Interviewer: What is the target, and where does the binder sit?

Designer: It is a histidine kinase/HSP90-like ATPase domain-containing protein from Bacteroidota. The binder, a nanobody, covers a face built mainly from strands. All structures and binding effects here are computed rather than measured.

Interviewer: The target sequence is: MKSYDVIINHKGNIDLAVIDSILLRLKNYIQDKQLDIVTRKRLYTLAVECLDNIYKHADNLEFHQDMFVEFPPRFIIEKIGEDYMIHTGNVIFEKNKEKITNKINKINSHDQNEINKLYKRALMHAEISDKGGAGLGLIVMARSTGQKIKYDFEKINDKFFYFAMQLTLKK

The starting nanobody, numbered sequentially rather than by an antibody scheme, is: QVQLQESGGGLVQAGGSLRLSCKASGINFDFRRFTWYRQAPGKERELVALISAFDTIYTVDSVKGRFTISRDNVQNTVYLEMNNLKPEDTAVYYCNALRIARGVDYWGQGTQVTVSS

Computed backbone of the complex, before any changes:
Amino acid sequence: MKSYDVIINHKGNIDLAVIDSILLRLKNYIQDKQLDIVTRKRLYTLAVECLDNIYKHADNLEFHQDMFVEFPPRFIIEKIGEDYMIHTGNVIFEKNKEKITNKINKINSHDQNEINKLYKRALMHAEISDKGGAGLGLIVMARSTGQKIKYDFEKINDKFFYFAMQLTLKK
Amino acid sequence: QVQLQESGGGLVQAGGSLRLSCKASGINFDFRRFTWYRQAPGKERELVALISAFDTIYTVDSVKGRFTISRDNVQNTVYLEMNNLKPEDTAVYYCNALRIARGVDYWGQGTQVTVSS
Repeated sequence: MKSYDVIINHKGNIDLAVIDSILLRLKNYIQDKQLDIVTRKRLYTLAVECLDNIYKHADNLEFHQDMFVEFPPRFIIEKIGEDYMIHTGNVIFEKNKEKITNKINKINSHDQNEINKLYKRALMHAEISDKGGAGLGLIVMARSTGQKIKYDFEKINDKFFYFAMQLTLKK
Repeated sequence: QVQLQESGGGLVQAGGSLRLSCKASGINFDFRRFTWYRQAPGKERELVALISAFDTIYTVDSVKGRFTISRDNVQNTVYLEMNNLKPEDTAVYYCNALRIARGVDYWGQGTQVTVSS
């Protein structure tokens, strides 16, 4: 039986208090729907990584908060049939567009076995250095979904792009 | 500039079939969610079917089993296969492409479907 449900639809700043609130709402949904253990672990893990990613980009933009009025951070989880879709959106500096693109494309070029190896390698480097930090979150996303990360950029001006991601948990 | 162009509508007898097409240009087609809506005279526009960027499909109960949405990422085209058509399916059918994170959507001009008894 196919269904359609909007589980989370957040628009606006994402600070730590907001993240806690969103994750609590997600926990309540998971409990109310009695999701199986694998699905709920994967869904929760994806939410944490996506929200952390948005939070880090918003933190980098603290002196440019006027951008959040027209181009607010977004975090959306919806259920279509048996699949979960996660959508994110946030402003980024233009200078980071190529770096983000290269990281996602590199991750998307790997099969699941290669992703597992990347994950283990990134865990070791994250304990010693923060250089793999942003890459670690994306690796966890790919590992959890078993799917390619879809992304898009909308140019705002010479300094900023709106960065959007889509992830799916297929059953 | 985004353009969505529907085609394939027309007049058909009850029990018949039609295939609607929505050709998209000026968008990142592979990233978009597409939705078919319809609007009958004097009624509100209603969702008929949607397809996610990952090919997950939702179809409303009133057309379930009769209508099938699909997408062709090579041709940048979304389809609605309509079978066993009924007079109550008579409407203008619209293709919609949504930038979900931005909350911005784009609409085609619509294509008329008329089902005679």

Any binding benefit from the nanobody swaps Y58W/I100L/A101Q?

Designer: No predicted benefit, no harm, so the start remains our baseline. Q101 meets target F71, E154 and Y162, but binder R102 lets go of the latter two, suggesting an even trade.

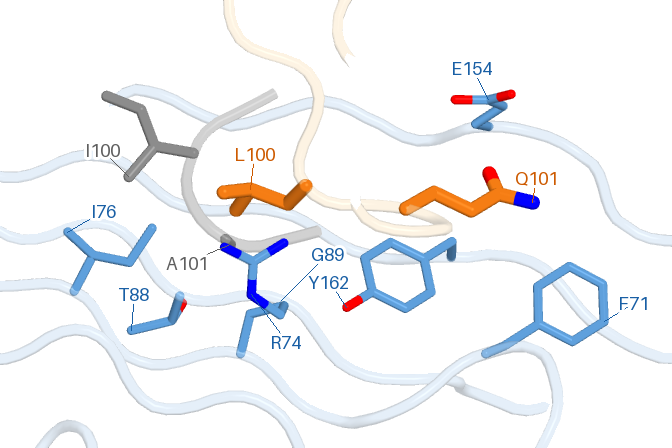
I100L/A101Q near target F71, R74 and Y162, with old side chains overlaid in gray, new ones orange and target residues blue. Only one of the repeated predictions is pictured each time, with dashes for its possible hydrogen bonds; a bond that most other predictions lack is treated as absent in the text.

Interviewer: How does F31R/S52W/I100Y fare against the baseline?

Designer: Far worse, by prediction. The candidate cannot be placed reliably. Binder F31 normally lies against target K150–D152 and A164–Q166, where burying a charge may be costly, though any of the swaps could contribute.

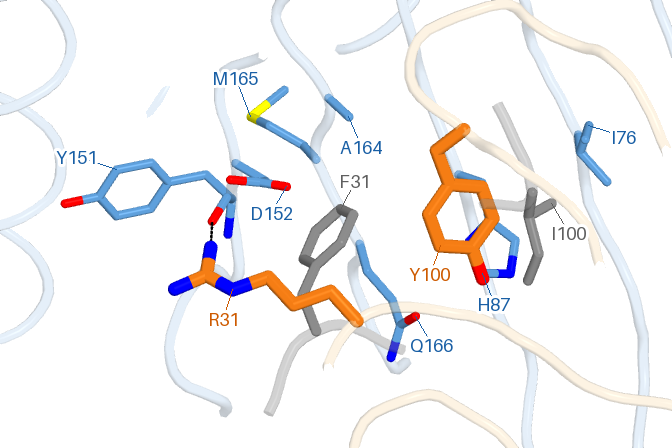
F31R/I100Y near target H87, Y151 and Q166.

Interviewer: Which way does affinity move with I100T/A101V?

Designer: Downward, in the model. Binder position 100 shifts from target H87 to A164, while position 101 exchanges its backbone hydrogen bond to target R74 for packing around Y162, apparently without enough return.

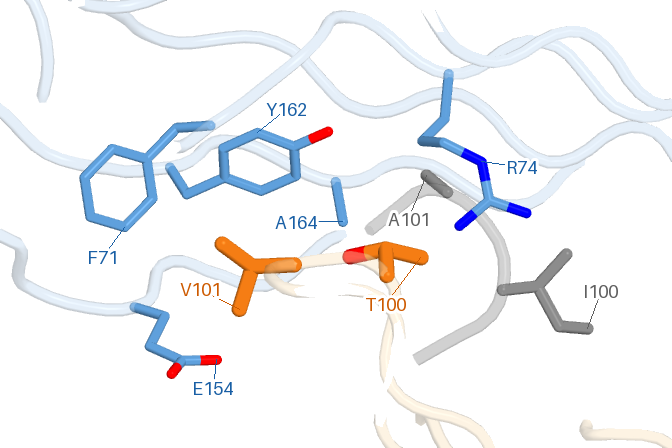
I100T/A101V near target R74, Y162 and A164, with the old binder overlaid.

Interviewer: Is A101Y worth synthesizing for tighter binding?

Designer: No, it is predicted to bind worse. The tyrosine rests on target Y162 and A164, and its backbone bond moves from R74 to Y162. Accommodating the ring may displace the CDR3 loop.

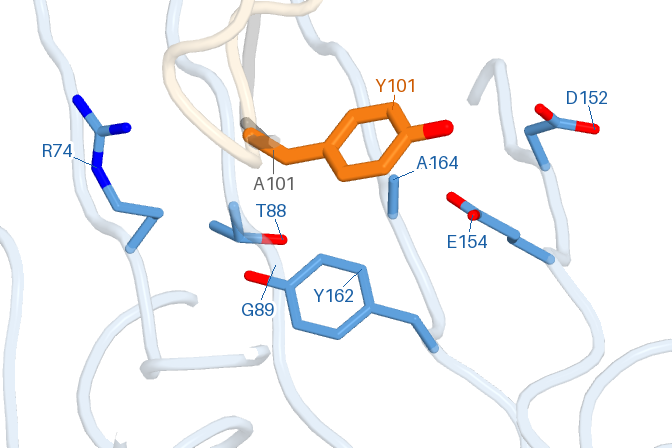
A101Y near target R74, Y162 and A164.

Interviewer: Any benefit from G103T?

Designer: None predicted, and no harm. Threonine reaches target K11, but binder A101 loses its bond to target R74, and binder R102 its salt bridge to E154. The baseline stays.

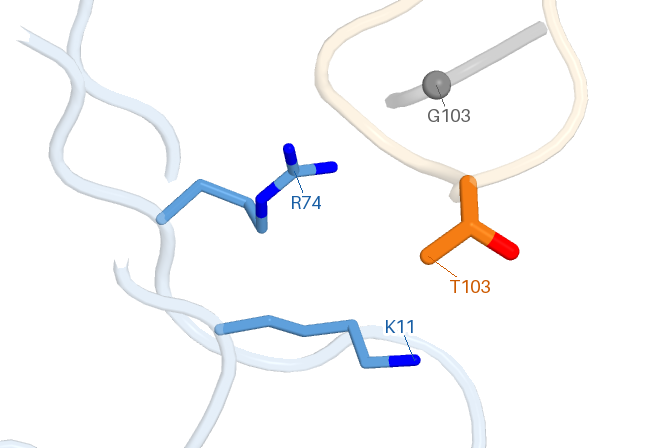
G103T near target K11 and R74.

Interviewer: How does R33G compare?

Designer: It fares worse in the model. The arginine's hydrogen bond to target Y4 and salt bridge to E78 disappear, although the cost could instead come from glycine loosening the backbone.

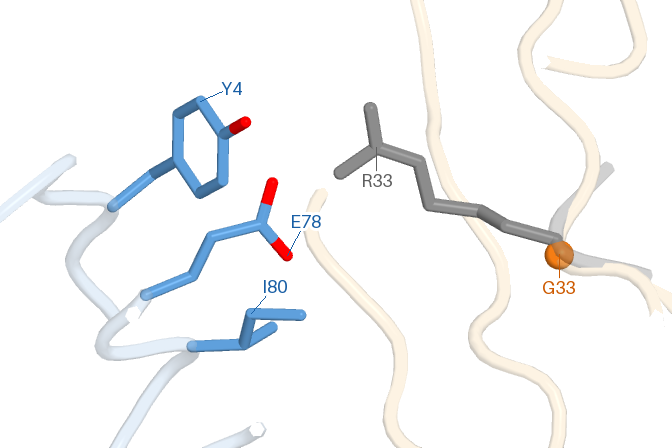
R33G near target Y4 and E78.

Interviewer: Where does Y58A/R99N/I100V take affinity?

Designer: Upward, by prediction, making this the baseline. Position 99 gives up salt bridges to target D152 and E154, while V100 bonds through its backbone to target R74. With the ring at 58 gone, binder L47 and L50 meet target Y4, and binder T59 bonds to target S3. Smaller side chains may allow closer seating, but no single swap can claim the credit.

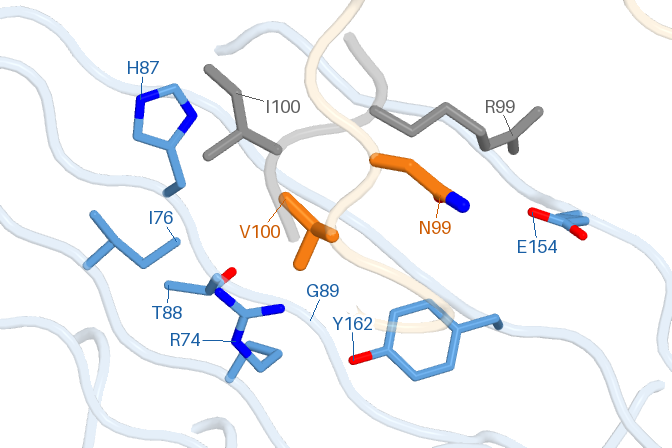
R99N/I100V near target R74, H87 and E154.

Interviewer: Is F31R/I57L worth making?

Designer: No, expect far weaker binding. No dependable binding arrangement emerges. Binder I57 only grazes target I80 and G81, so suspicion falls on losing the well-packed F31 ring.

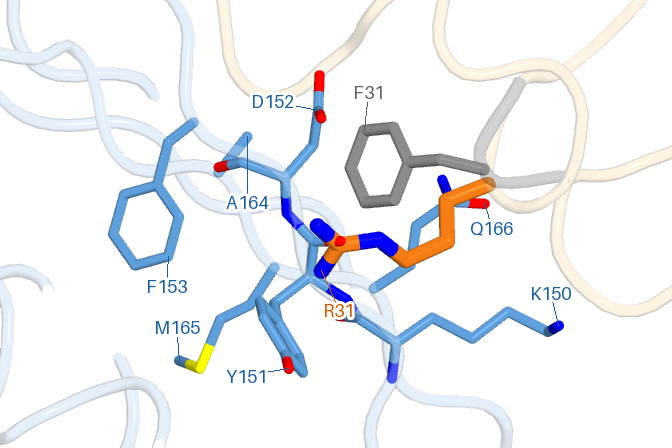
F31R overlaid on the earlier pose, near target K150, Y151 and Q166.

Interviewer: Does T56V bring any benefit?

Designer: None, it's a predicted liability. Valine is about threonine's size and still touches target I80, but lacks the hydroxyl that bonds to D83 and K170. That polar group seems to matter.

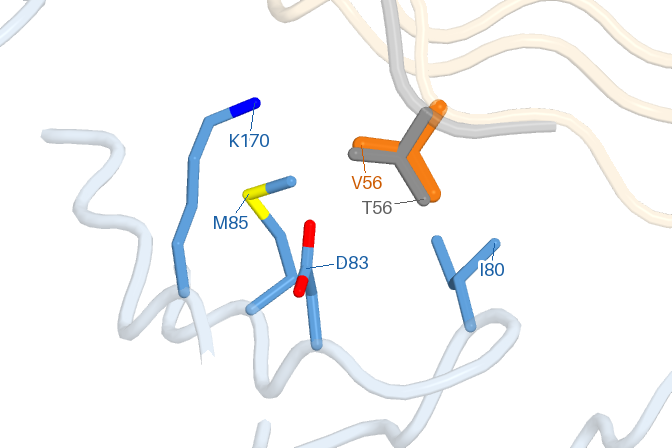
T56V near target I80, D83 and K170.

Interviewer: How does the L98R candidate fare?

Designer: Far better in the model, and it becomes the baseline. Leucine rests on target H87, whereas arginine finds no lasting partner. Binder V100 now packs against target I76 and H87, and binder A53 gains a backbone bond to target K150, though some contacts with D152 and Y4 go. The effect may be indirect; these contacts don't explain its size.

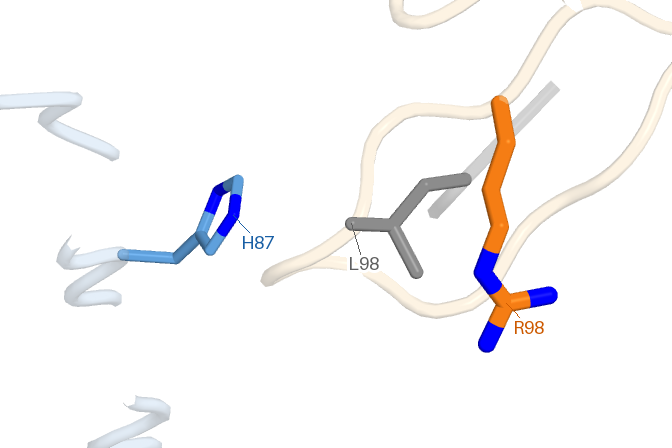
L98R near target H87.

Interviewer: Which direction does affinity take with T56V/T59V?

Designer: Downward, as computed. Position 59 only brushes the target either way. V56 keeps its packing but loses the hydrogen bond to target D83, again implicating the hydroxyl.

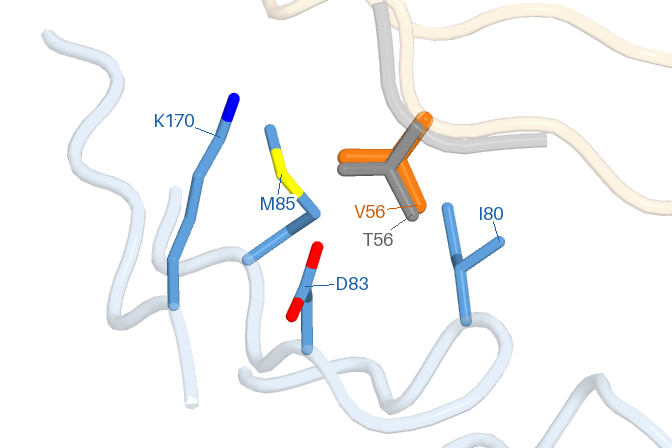
T56V near target I80, D83 and M85.

Interviewer: Would V100T/A101V merit synthesis?

Designer: No, predicted binding is weaker. V101 spreads over target H87, T88, G89 and Y162, but the more polar T100 loses target I76, and binder A53 loses its bond to K150. The added packing apparently cannot compensate.

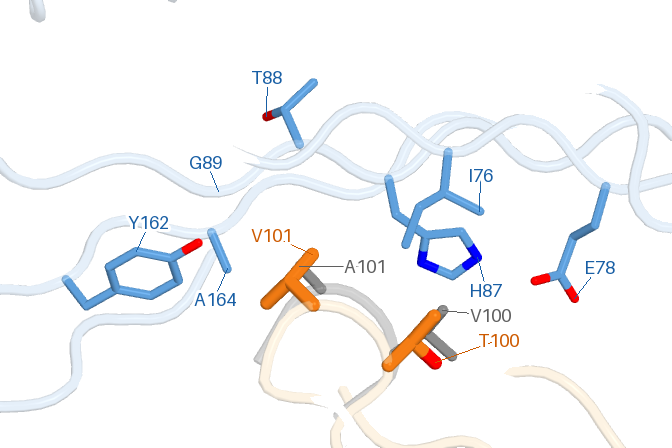
V100T/A101V near target I76, H87 and Y162.

Interviewer: Any gain from F31G/A58R?

Designer: None, it's a large predicted liability. The candidate has no convincing placement. Glycine removes the F31 ring entirely, a plausible cause, although arginine also adds bulk and charge beside target S3.

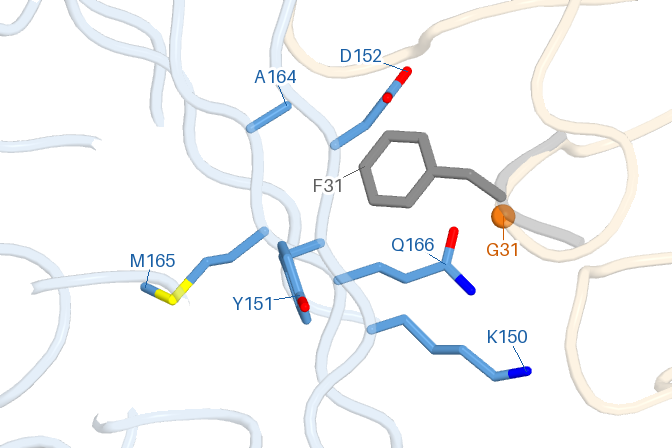
F31G near target Y151, M165 and Q166.

Interviewer: How does A53S/T56S do against the baseline?

Designer: It fares better by prediction, and both swaps carry forward. S53 adds a hydrogen bond to target Q166, S56 preserves the one to D83, and binder D30 gains a backbone bond to target K150. Small hydroxyl side chains seem to suit this polar patch.

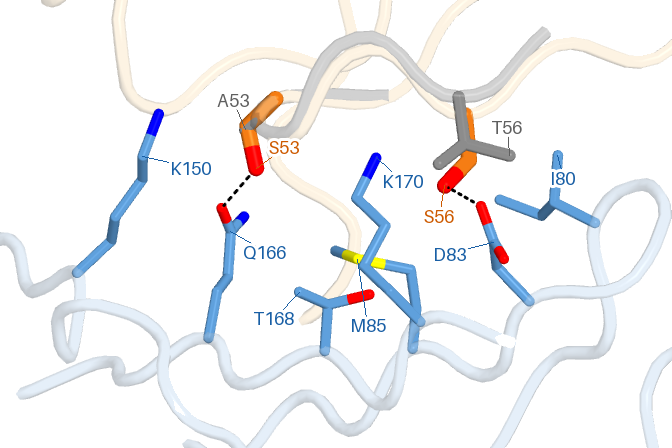
A53S/T56S near target D83, K150 and Q166.

Interviewer: Which way does S52N/A101S move affinity?

Designer: Downward, in the model. S101 adds a hydrogen bond to the backbone of target T88, while position 52 leaves target M85 for I80 and binder D30 loses its bond to K150. Either swap could be responsible.

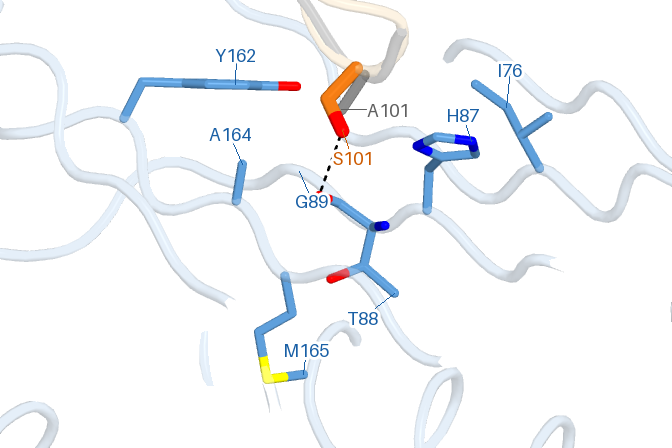
A101S near target H87, T88 and G89.

Interviewer: Is R33T worth making for tighter binding?

Designer: Probably not; predicted binding looks unchanged, so R33 stays. Threonine forfeits the bonds to target Y4 and E78, suggesting they are dispensable here. Glycine's earlier penalty may reflect flexibility or the different baseline.

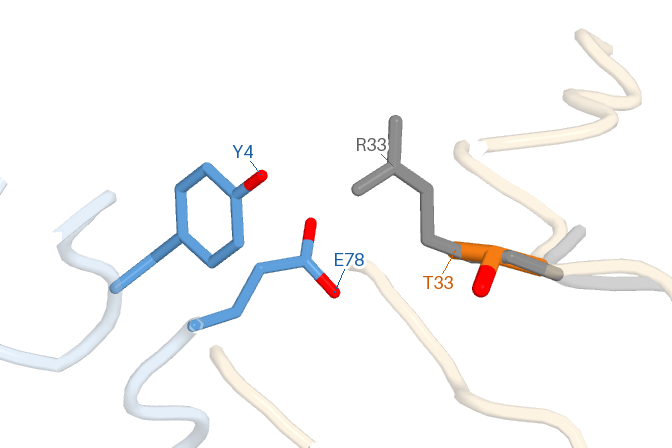
R33T near target Y4 and E78.

Interviewer: Any binding benefit from N28D/R102G?

Designer: None, the predicted loss is large. D28 puts a negative charge beside target D152, where asparagine offers a hydrogen bond. G102 abandons the salt bridge to target E154, the bond to E70's backbone and the packing against F71 and Y162. Both plausibly hurt.

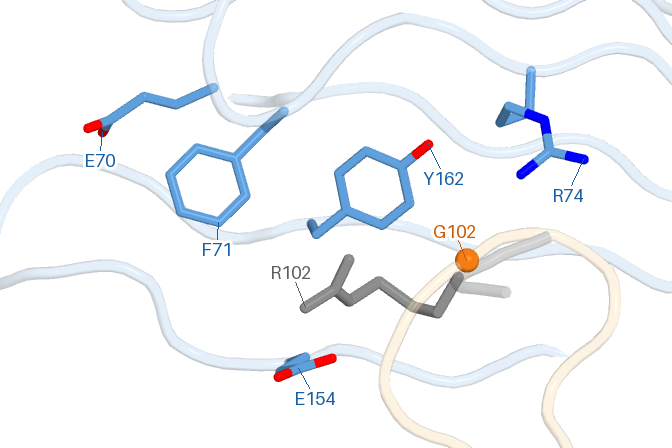
R102G near target E70, F71, E154 and Y162.

Interviewer: Which candidate comes out best overall?

Designer: The one carrying A53S/T56S/Y58A/L98R/R99N/I100V, predicted to bind far better than the start: QVQLQESGGGLVQAGGSLRLSCKASGINFDFRRFTWYRQAPGKERELVALISSFDSIATVDSVKGRFTISRDNVQNTVYLEMNNLKPEDTAVYYCNARNVARGVDYWGQGTQVTVSS

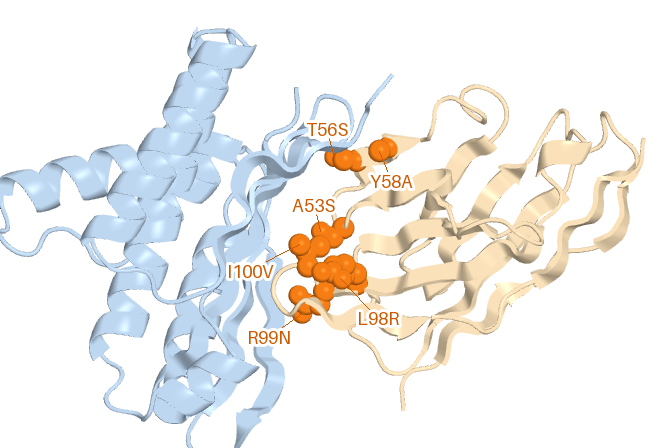
The final complex, with the target pale blue, the binder pale orange and changed side chains as orange spheres.

Interviewer: So what does this target want from a binder?

Designer: The predictions favor aromatic rings on its strands: binder F31 against target Y151 and M165, and binder F54, never varied, against target M85 and L167. Around them, they favor small hydroxyl side chains at binder 53 and 56, bonding to target Q166 and D83.

In CDR3, the preferred combination is arginine at 98, apparently acting indirectly, a compact hydrophobic residue at 100 against target I76 and H87, alanine at 101 with its backbone bonded to target R74, and arginine at 102 reaching target E154.

They argue against valine at binder 56, glycine at 33 and tyrosine at 101. From combined swaps only, they also discourage removing F31 or R102, or placing an acid beside target D152. Extra contacts alone do not ensure better predicted binding, since they often come with losses elsewhere.